The target is thioredoxin from the PVC group.

Target sequence: MPGRIQEAGANEFDSIVASGVVLVDFWAQWCGPCLMQIPILEKVAQKWGDRVKFVKVNVDQNTSIAARHGIRSIPILLLYKDGRVVRQLVGVQSETALDSVLEAVTAAGS

Starting nanobody, numbered sequentially along the chain: QVQLVESGGGLVQAGGSLRLSCAASGFTVREAYSYWYRQAPGKEREWVAAIRAYTGETRYADSVKGRFTISRDNAKNTVYLQMNSLKPEDTAVYYCNVARLATPYLMKFYWGQGTQVTVSA

Predicted starting complex, target first:
């Protein structure tokens, strides 16, 4: 389903981020800024969904994933390329900021 | 600046009870989402209980439901974890964690130093 943000849990997270370009949104239902970020990500996912996997991880439901990544603030977006974190974006990101980062990461030959 | 100080841990026999306290300064606990986590030796840190900002709605991990109760005392600016019917598998370092709005676009987590709970058979 192109343009859709998939929810990830502990059982599938590592396999999802292992290859390709993956943008991971760490969020929680109580987090107002996180809720602001979601519709922006949905727009970006429609534009980039054939080149980038979009994933969200609820930190209340996936505390081990959040702890393992040292998540101390949300929203935080981690951009994976072939299993390695290549960018960390802290706080609400605009569509323009996300486009720029995704252009940079997908344009670089890995 | 935000500080969280856990206390109340110790050694207790199986079936016993402990109450953990998390004394907060630098913010108001009513306005924060508060959590208890625990980490046993060689294991990942796991969530135990949560209390929601303002409303006080509580949630628990299945492993502790019916035995543990999270609460807060806004006058003392303190979050509690009442632990009853303790089992050896509850042995862990228990951490207080809070989330607050740091800017209009960001919420930050803050962690305490942890308090050891040891449950002997």
């Amino acid at each position: 389903m192109p343009g859709r943000i998939q929810e990830a849990g502990a059982n599938e997270f590592d396999s999802i981020v292992a290859s390709g370009v993956v943008l991971v949104d760490f969020w929680a239902q109580w987090c107002g800024p996180c809720l602001m970020q979601i519709p922006i990500l949905e727009k970006v996912a429609q534009k980039w969904g054939d080149r980038v996997k979009f994933v969200k991880v609820n930190v209340d439901q996936n505390t081990s994933i959040a702890a393992r990544h040292g998540i101390r603030s949300i929203p935080i977006l981690l951009l994976y390329k072939d299993g390695r974190v290549v960018r960390q974006l802290v706080g609400v990101q605009s569509e323009t900021a996300l486009d720029s980062v995704l252009e940079a990461v997908t344009a670089a030959g890995s | 600046q935000v500080q969280l100080v856990e206390s109340g841990g110790g050694l207790v026999q199986a079936g016993g009870s402990l109450r953990l306290s998390c004394a907060a300064s630098g913010f108001t606990v009513r306005e924060a989402y508060s959590y208890w986590y625990r980490q046993a030796p060689g294991k990942e840190r796991e969530w135990v209980a949560a209390i929601r900002a303002y409303t006080g709605e509580t949630r628990y991990a299945d492993s502790v439901k019916g035995r543990f109760t999270i609460s807060r005392d806004n006058a003392k600016n303190t979050v509690y974890l009442q632990m009853n019917s303790l089992k050896p598998e509850d042995t862990a370092v228990y951490y207080c964690n809070v989330a607050r709005l740091a800017t209009p676009y960001l919420m930050k987590f803050y962690w305490g130093q942890g308090t050891q709970v040891t449950v002997s058979a």

All structures and binding effects described here come from computation, not from experiment.

## Round 1

What happens with Y35→V in the binder's CDR1 and F109→I in CDR3? Computed binding goes up sharply, making this design the parent. V35 gives up the tyrosine's hydrogen bonds to target W30 and D60. I109 keeps the backbone hydrogen bond to target R72 and trades contact with W30 and I71 for S73. These contacts do not explain the gain.

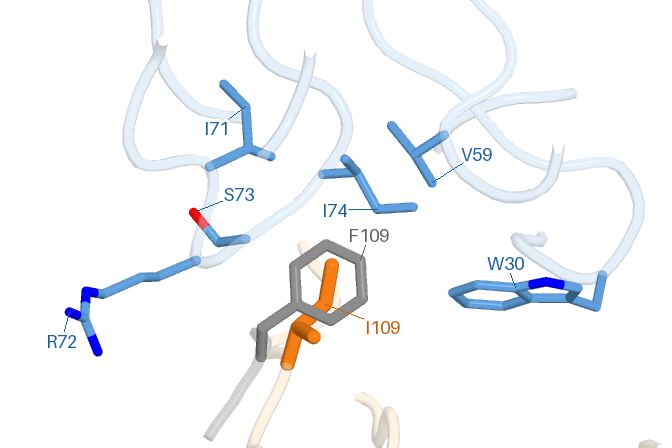
F109→I near target W30 and I71–I74, with the old side chain gray, the new one orange and target residues blue. Here and below, any dashes link polar atoms that lie close in one sampled model; the text follows the consensus of the predictions, so the two can differ.

## Round 2

How does R52→S in CDR2 fare alongside the reversal I109→F? The pair scores far below the parent. The binder docks differently: S52 meets target M36, whereas the arginine grazed W30, and F109 lacks the backbone bond to R72.

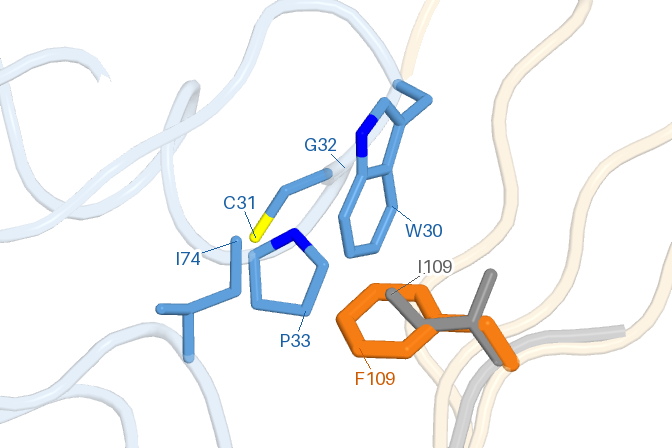
I109→F near target W30, C31, P33 and I74, with the old binder overlaid on the new pose.

## Round 3

What about A99→V and Y105→N, both in CDR3? They are predicted to weaken binding greatly. V99 touches target W30 as alanine did. N105 retains the backbone bond to target V92 but loses M36, suggesting that a small polar side chain covers this nonpolar patch poorly.

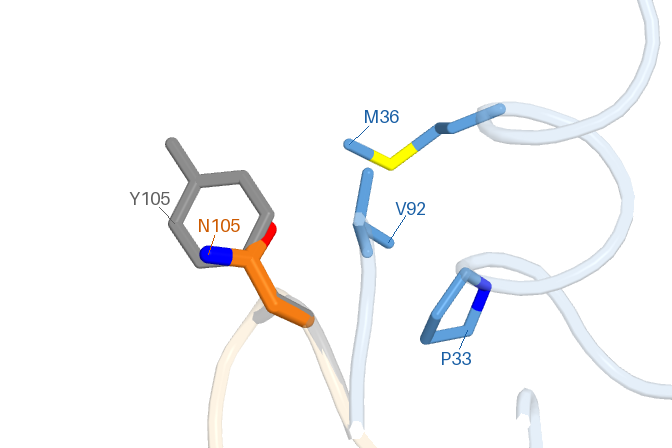
Y105→N beside target P33, M36 and V92.

## Round 4

Where do L106→N and I109→V lead in CDR3? Computed binding goes down. Leucine lay against target S73, I74, V90 and G91, while asparagine offers only a hydrogen bond to S73. The shorter V109 loses its S73 contact. The new polar bond probably cannot repay the lost packing.

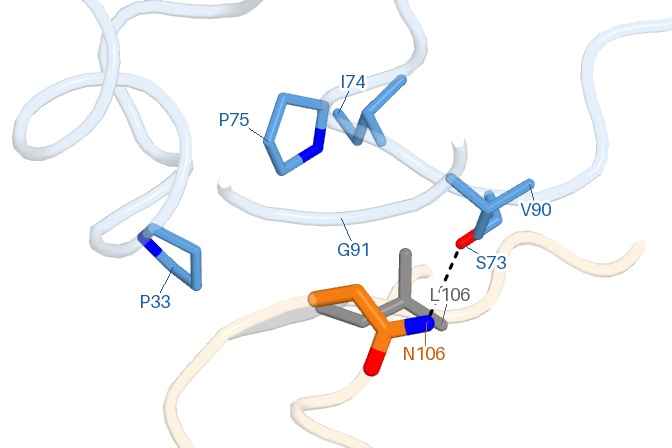
L106→N among target S73, I74, V90 and G91.

## Round 5

And if the binder takes R52→L with L106→V? It is predicted to bind more weakly. L52 loses the arginine's faint touch on target W30, and V106 reaches only G91. Valine is nonpolar like leucine but seems too short to span this site.

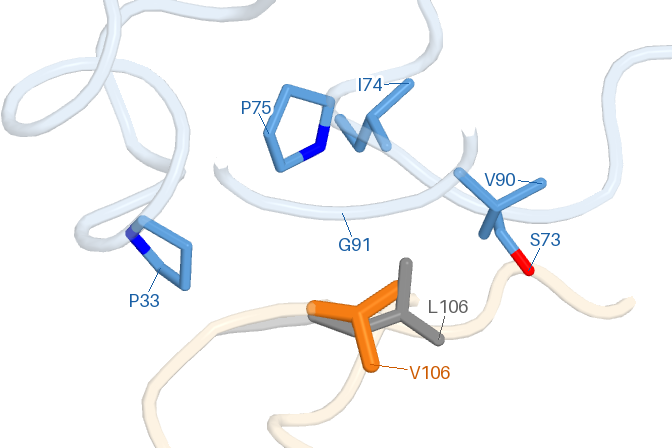
L106→V near target S73, I74, V90 and G91.

## Round 6

How do P104→W and Y105→F affect CDR3? They are predicted to impair binding. W104 rests against target M36, which proline only skimmed. F105 holds on to V92 but loses M36, and binder L106 loses target I74. The added bulk may unsettle the loop.

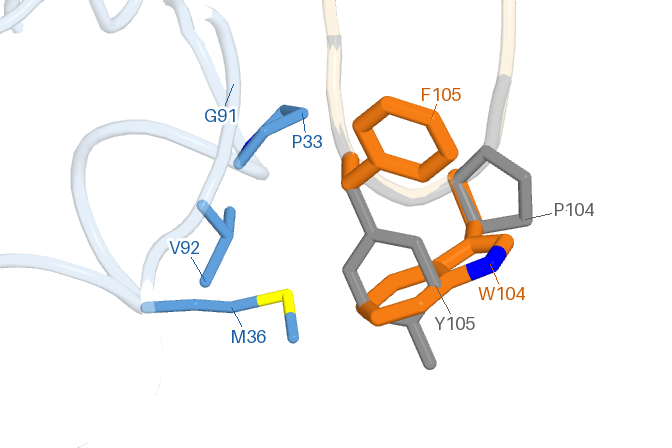
P104→W and Y105→F beside target P33, M36 and V92.

## Round 7

What follows from P104→T with L106→Y? The design scores below the parent. Threonine, like proline, just brushes target P33 and M36. Y106 keeps target S73 and V90 but loses I74 and G91, so a flat ring may fit less well than branched leucine.

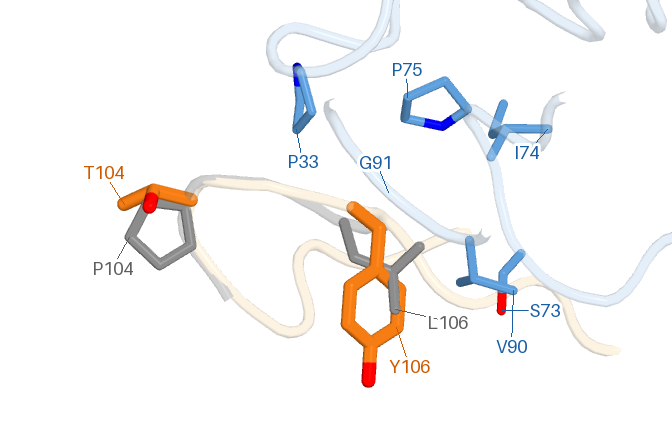
P104→T and L106→Y near target P33, S73, I74 and V90.

## Round 8

What do E57→L in CDR2 and A99→R in CDR3 bring? They are predicted to improve binding, and both pass into the new parent. R99 exchanges alanine's contact with target W30 for a salt bridge to D60, while L57, unlike the glutamate, grazes W30. Binder R52 and R59 settle against W30, though CDR3 sheds some packing. The charge pairing is a plausible, but not isolated, cause.

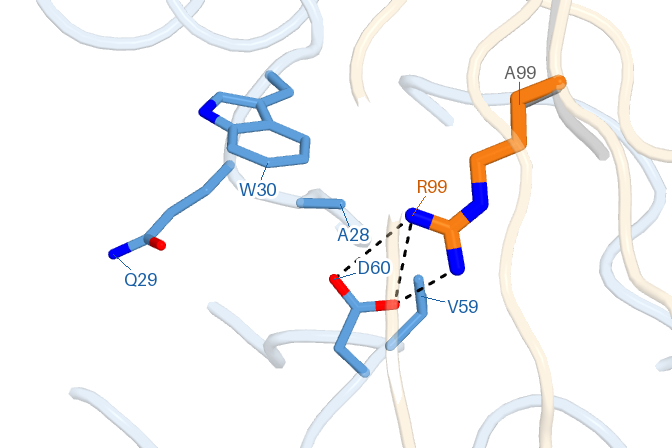
A99→R near target Q29, W30 and D60.

## Round 9

How does the binder respond to R52→W and L106→K? Computed binding drops steeply. R52 had lain against target W30, and L106 against S73, V90 and G91. The variant cannot be placed reliably, so its contacts are unknown, but lysine's charge may suit that largely nonpolar site badly.

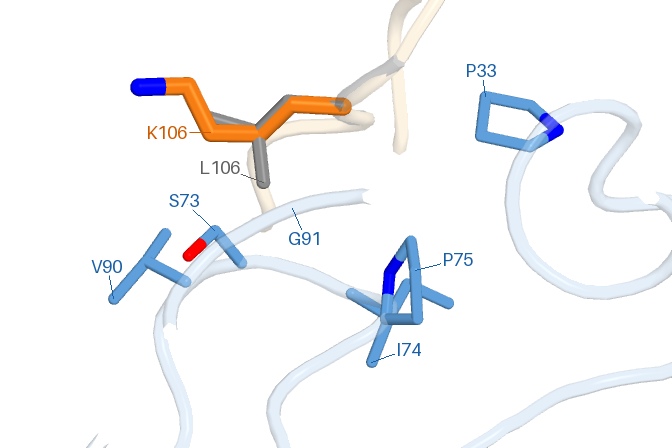
L106→K near target S73, V90 and G91.

## Round 10

What comes of R59→N in CDR2 with R99→W? The pair is predicted to weaken binding substantially. N59 loses the hydrogen bond to target Q29 and the contact with W30. W99 spreads over target W30 and R72–I74, but the salt bridge to D60 disappears, as does binder Y37's hydrogen bond to it. Extra packing apparently cannot replace these polar links.

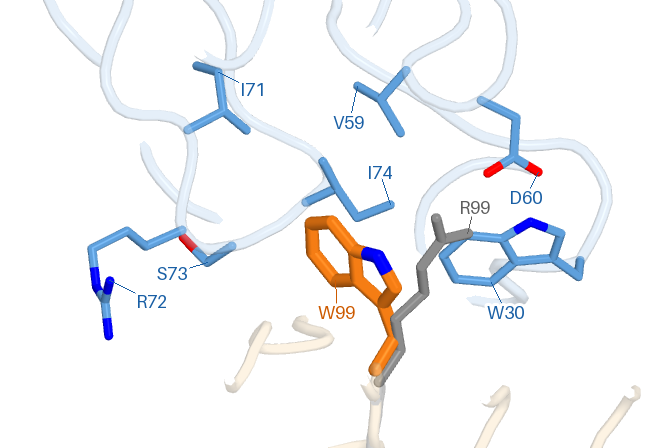
R99→W among target W30, D60 and R72–I74.

## Round 11

Suppose Y33→R in CDR1 accompanies R99→H: what then? Computed binding falls. R33 keeps the tyrosine's contact with target W30, bonds to Q29's backbone and forms a salt bridge with D60, which H99 only skims. Where the positive charge sits may therefore matter.

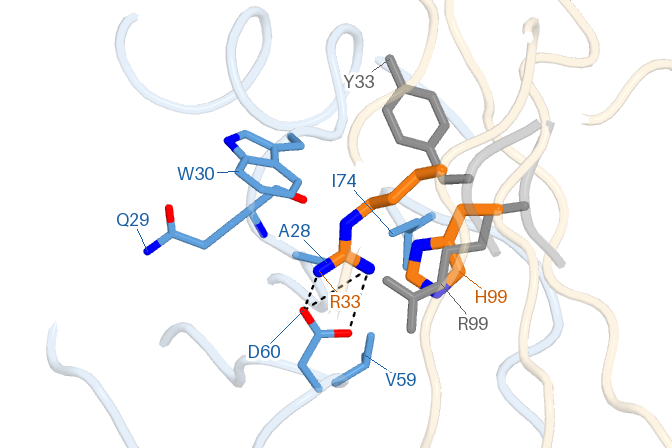
Y33→R and R99→H around target Q29, W30 and D60.

## Round 12

What is the effect of R52→I with M107→Y in CDR3? The design is predicted to bind much more weakly. Y107 keeps methionine's contact with target C31 and backbone bond to I74, adding W30 and P33. However, I52 and binder R59 lose W30, and framework contacts with target D60 and T63 lapse. The rigid ring may shift the binder.

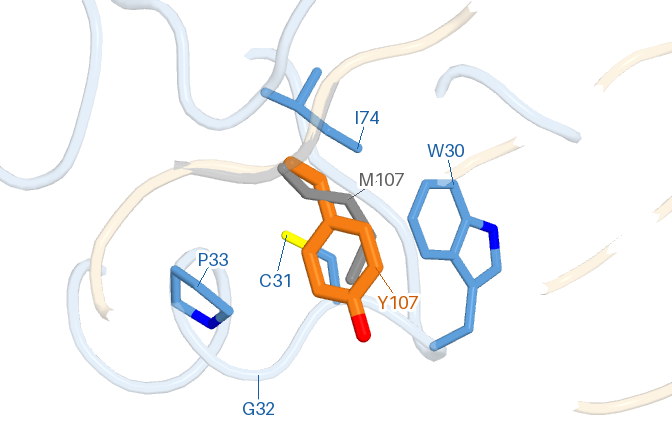
M107→Y beside target W30, C31, P33 and I74.

## Round 13

How do R52→F and K108→S compare with the parent? They score below it. F52 still meets target W30, and S108, like lysine, hardly reaches R72 and S73. Apart from binder W47 losing target D60, the contacts offer little explanation.

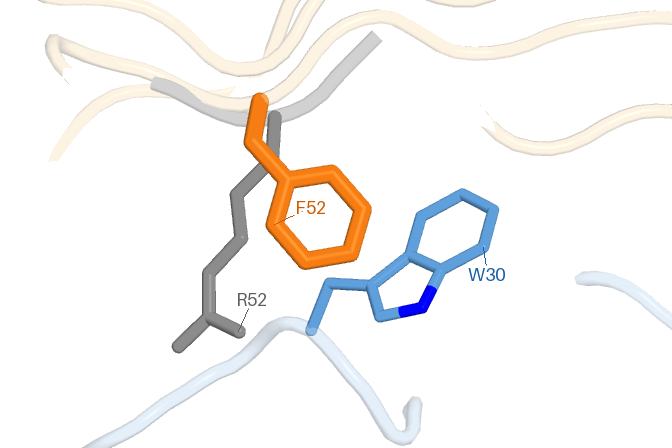
R52→F beside target W30.

## Round 14

What if CDR3 carries Y105→M and I109→D? The edits are predicted to impair binding severely, and no dependable arrangement of the complex emerges. The original residues made backbone bonds to target V92 and R72. Losing the ring beside M36, or putting a charge near nonpolar I74, could be responsible.

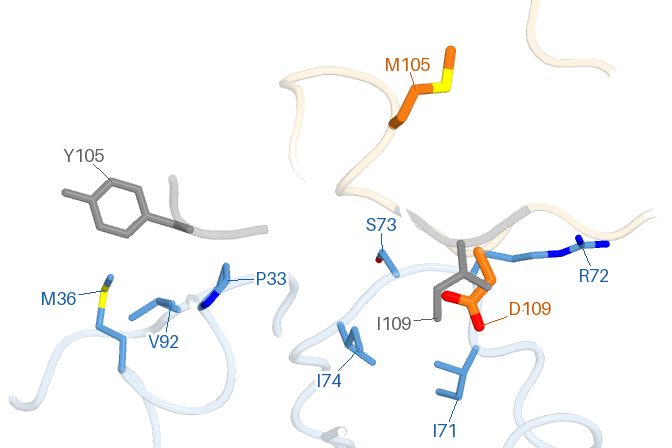
Y105→M and I109→D, overlaid on the parent's pose, near target M36, R72, I74 and V92.

## Round 15

What results from Y33→I in CDR1 and A50→M in CDR2? They are predicted to strengthen binding, and the design becomes the parent. Both positions still touch target W30, and the longer M50 also reaches D60, perhaps filling space that alanine left empty.

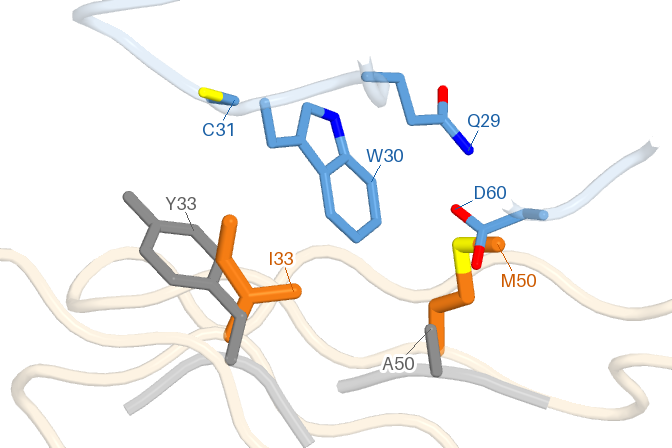
Y33→I and A50→M near target W30 and D60.

## Round 16

How does the reversal R99→A fare with K108→E? Computed binding goes down markedly. A99 returns to target W30, giving up the salt bridge to D60, and binder R59 loses target Q29 and W30. E108 remains as peripheral as lysine. This again suggests that R99 helps anchor the interface.

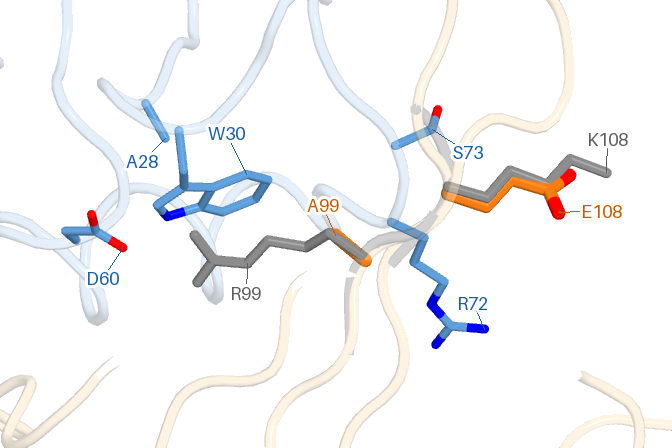
R99→A and K108→E near target W30, D60, R72 and S73.

## The resulting design

The best design is that of round 15, carrying Y33→I, Y35→V, A50→M, E57→L, A99→R and F109→I. It scores far above the start, with a confidently modelled interface.

Final sequence: QVQLVESGGGLVQAGGSLRLSCAASGFTVREAISVWYRQAPGKEREWVAMIRAYTGLTRYADSVKGRFTISRDNAKNTVYLQMNSLKPEDTAVYYCNVRRLATPYLMKIYWGQGTQVTVSA

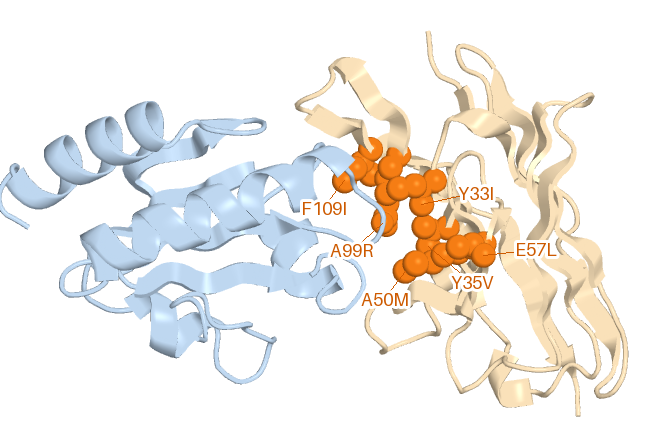
The final complex, with the target pale blue, the binder pale orange and side chains that differ from the start as orange spheres.

## What this target wants

The predictions favor a CDR3 whose positions 105, 107 and 109 make backbone hydrogen bonds to target V92, I74 and R72. Their preferred side chains are tyrosine against target M36, flexible methionine against C31 and isoleucine along R72–I74, with leucine at 106 covering S73, V90 and G91.

They also favor surrounding target W30 with nonpolar I33 and M50 and with arginines 52 and 59, the latter bonding to target Q29. Target D60 is best met by arginine at 99, supported by framework Y37.

Because edits came in pairs, individual preferences remain inferences. Still, the predictions argue against replacing those arginines, putting polar or charged residues at 106 or 109, giving up tyrosine at 105, or adding rings to CDR3 merely to gain contacts.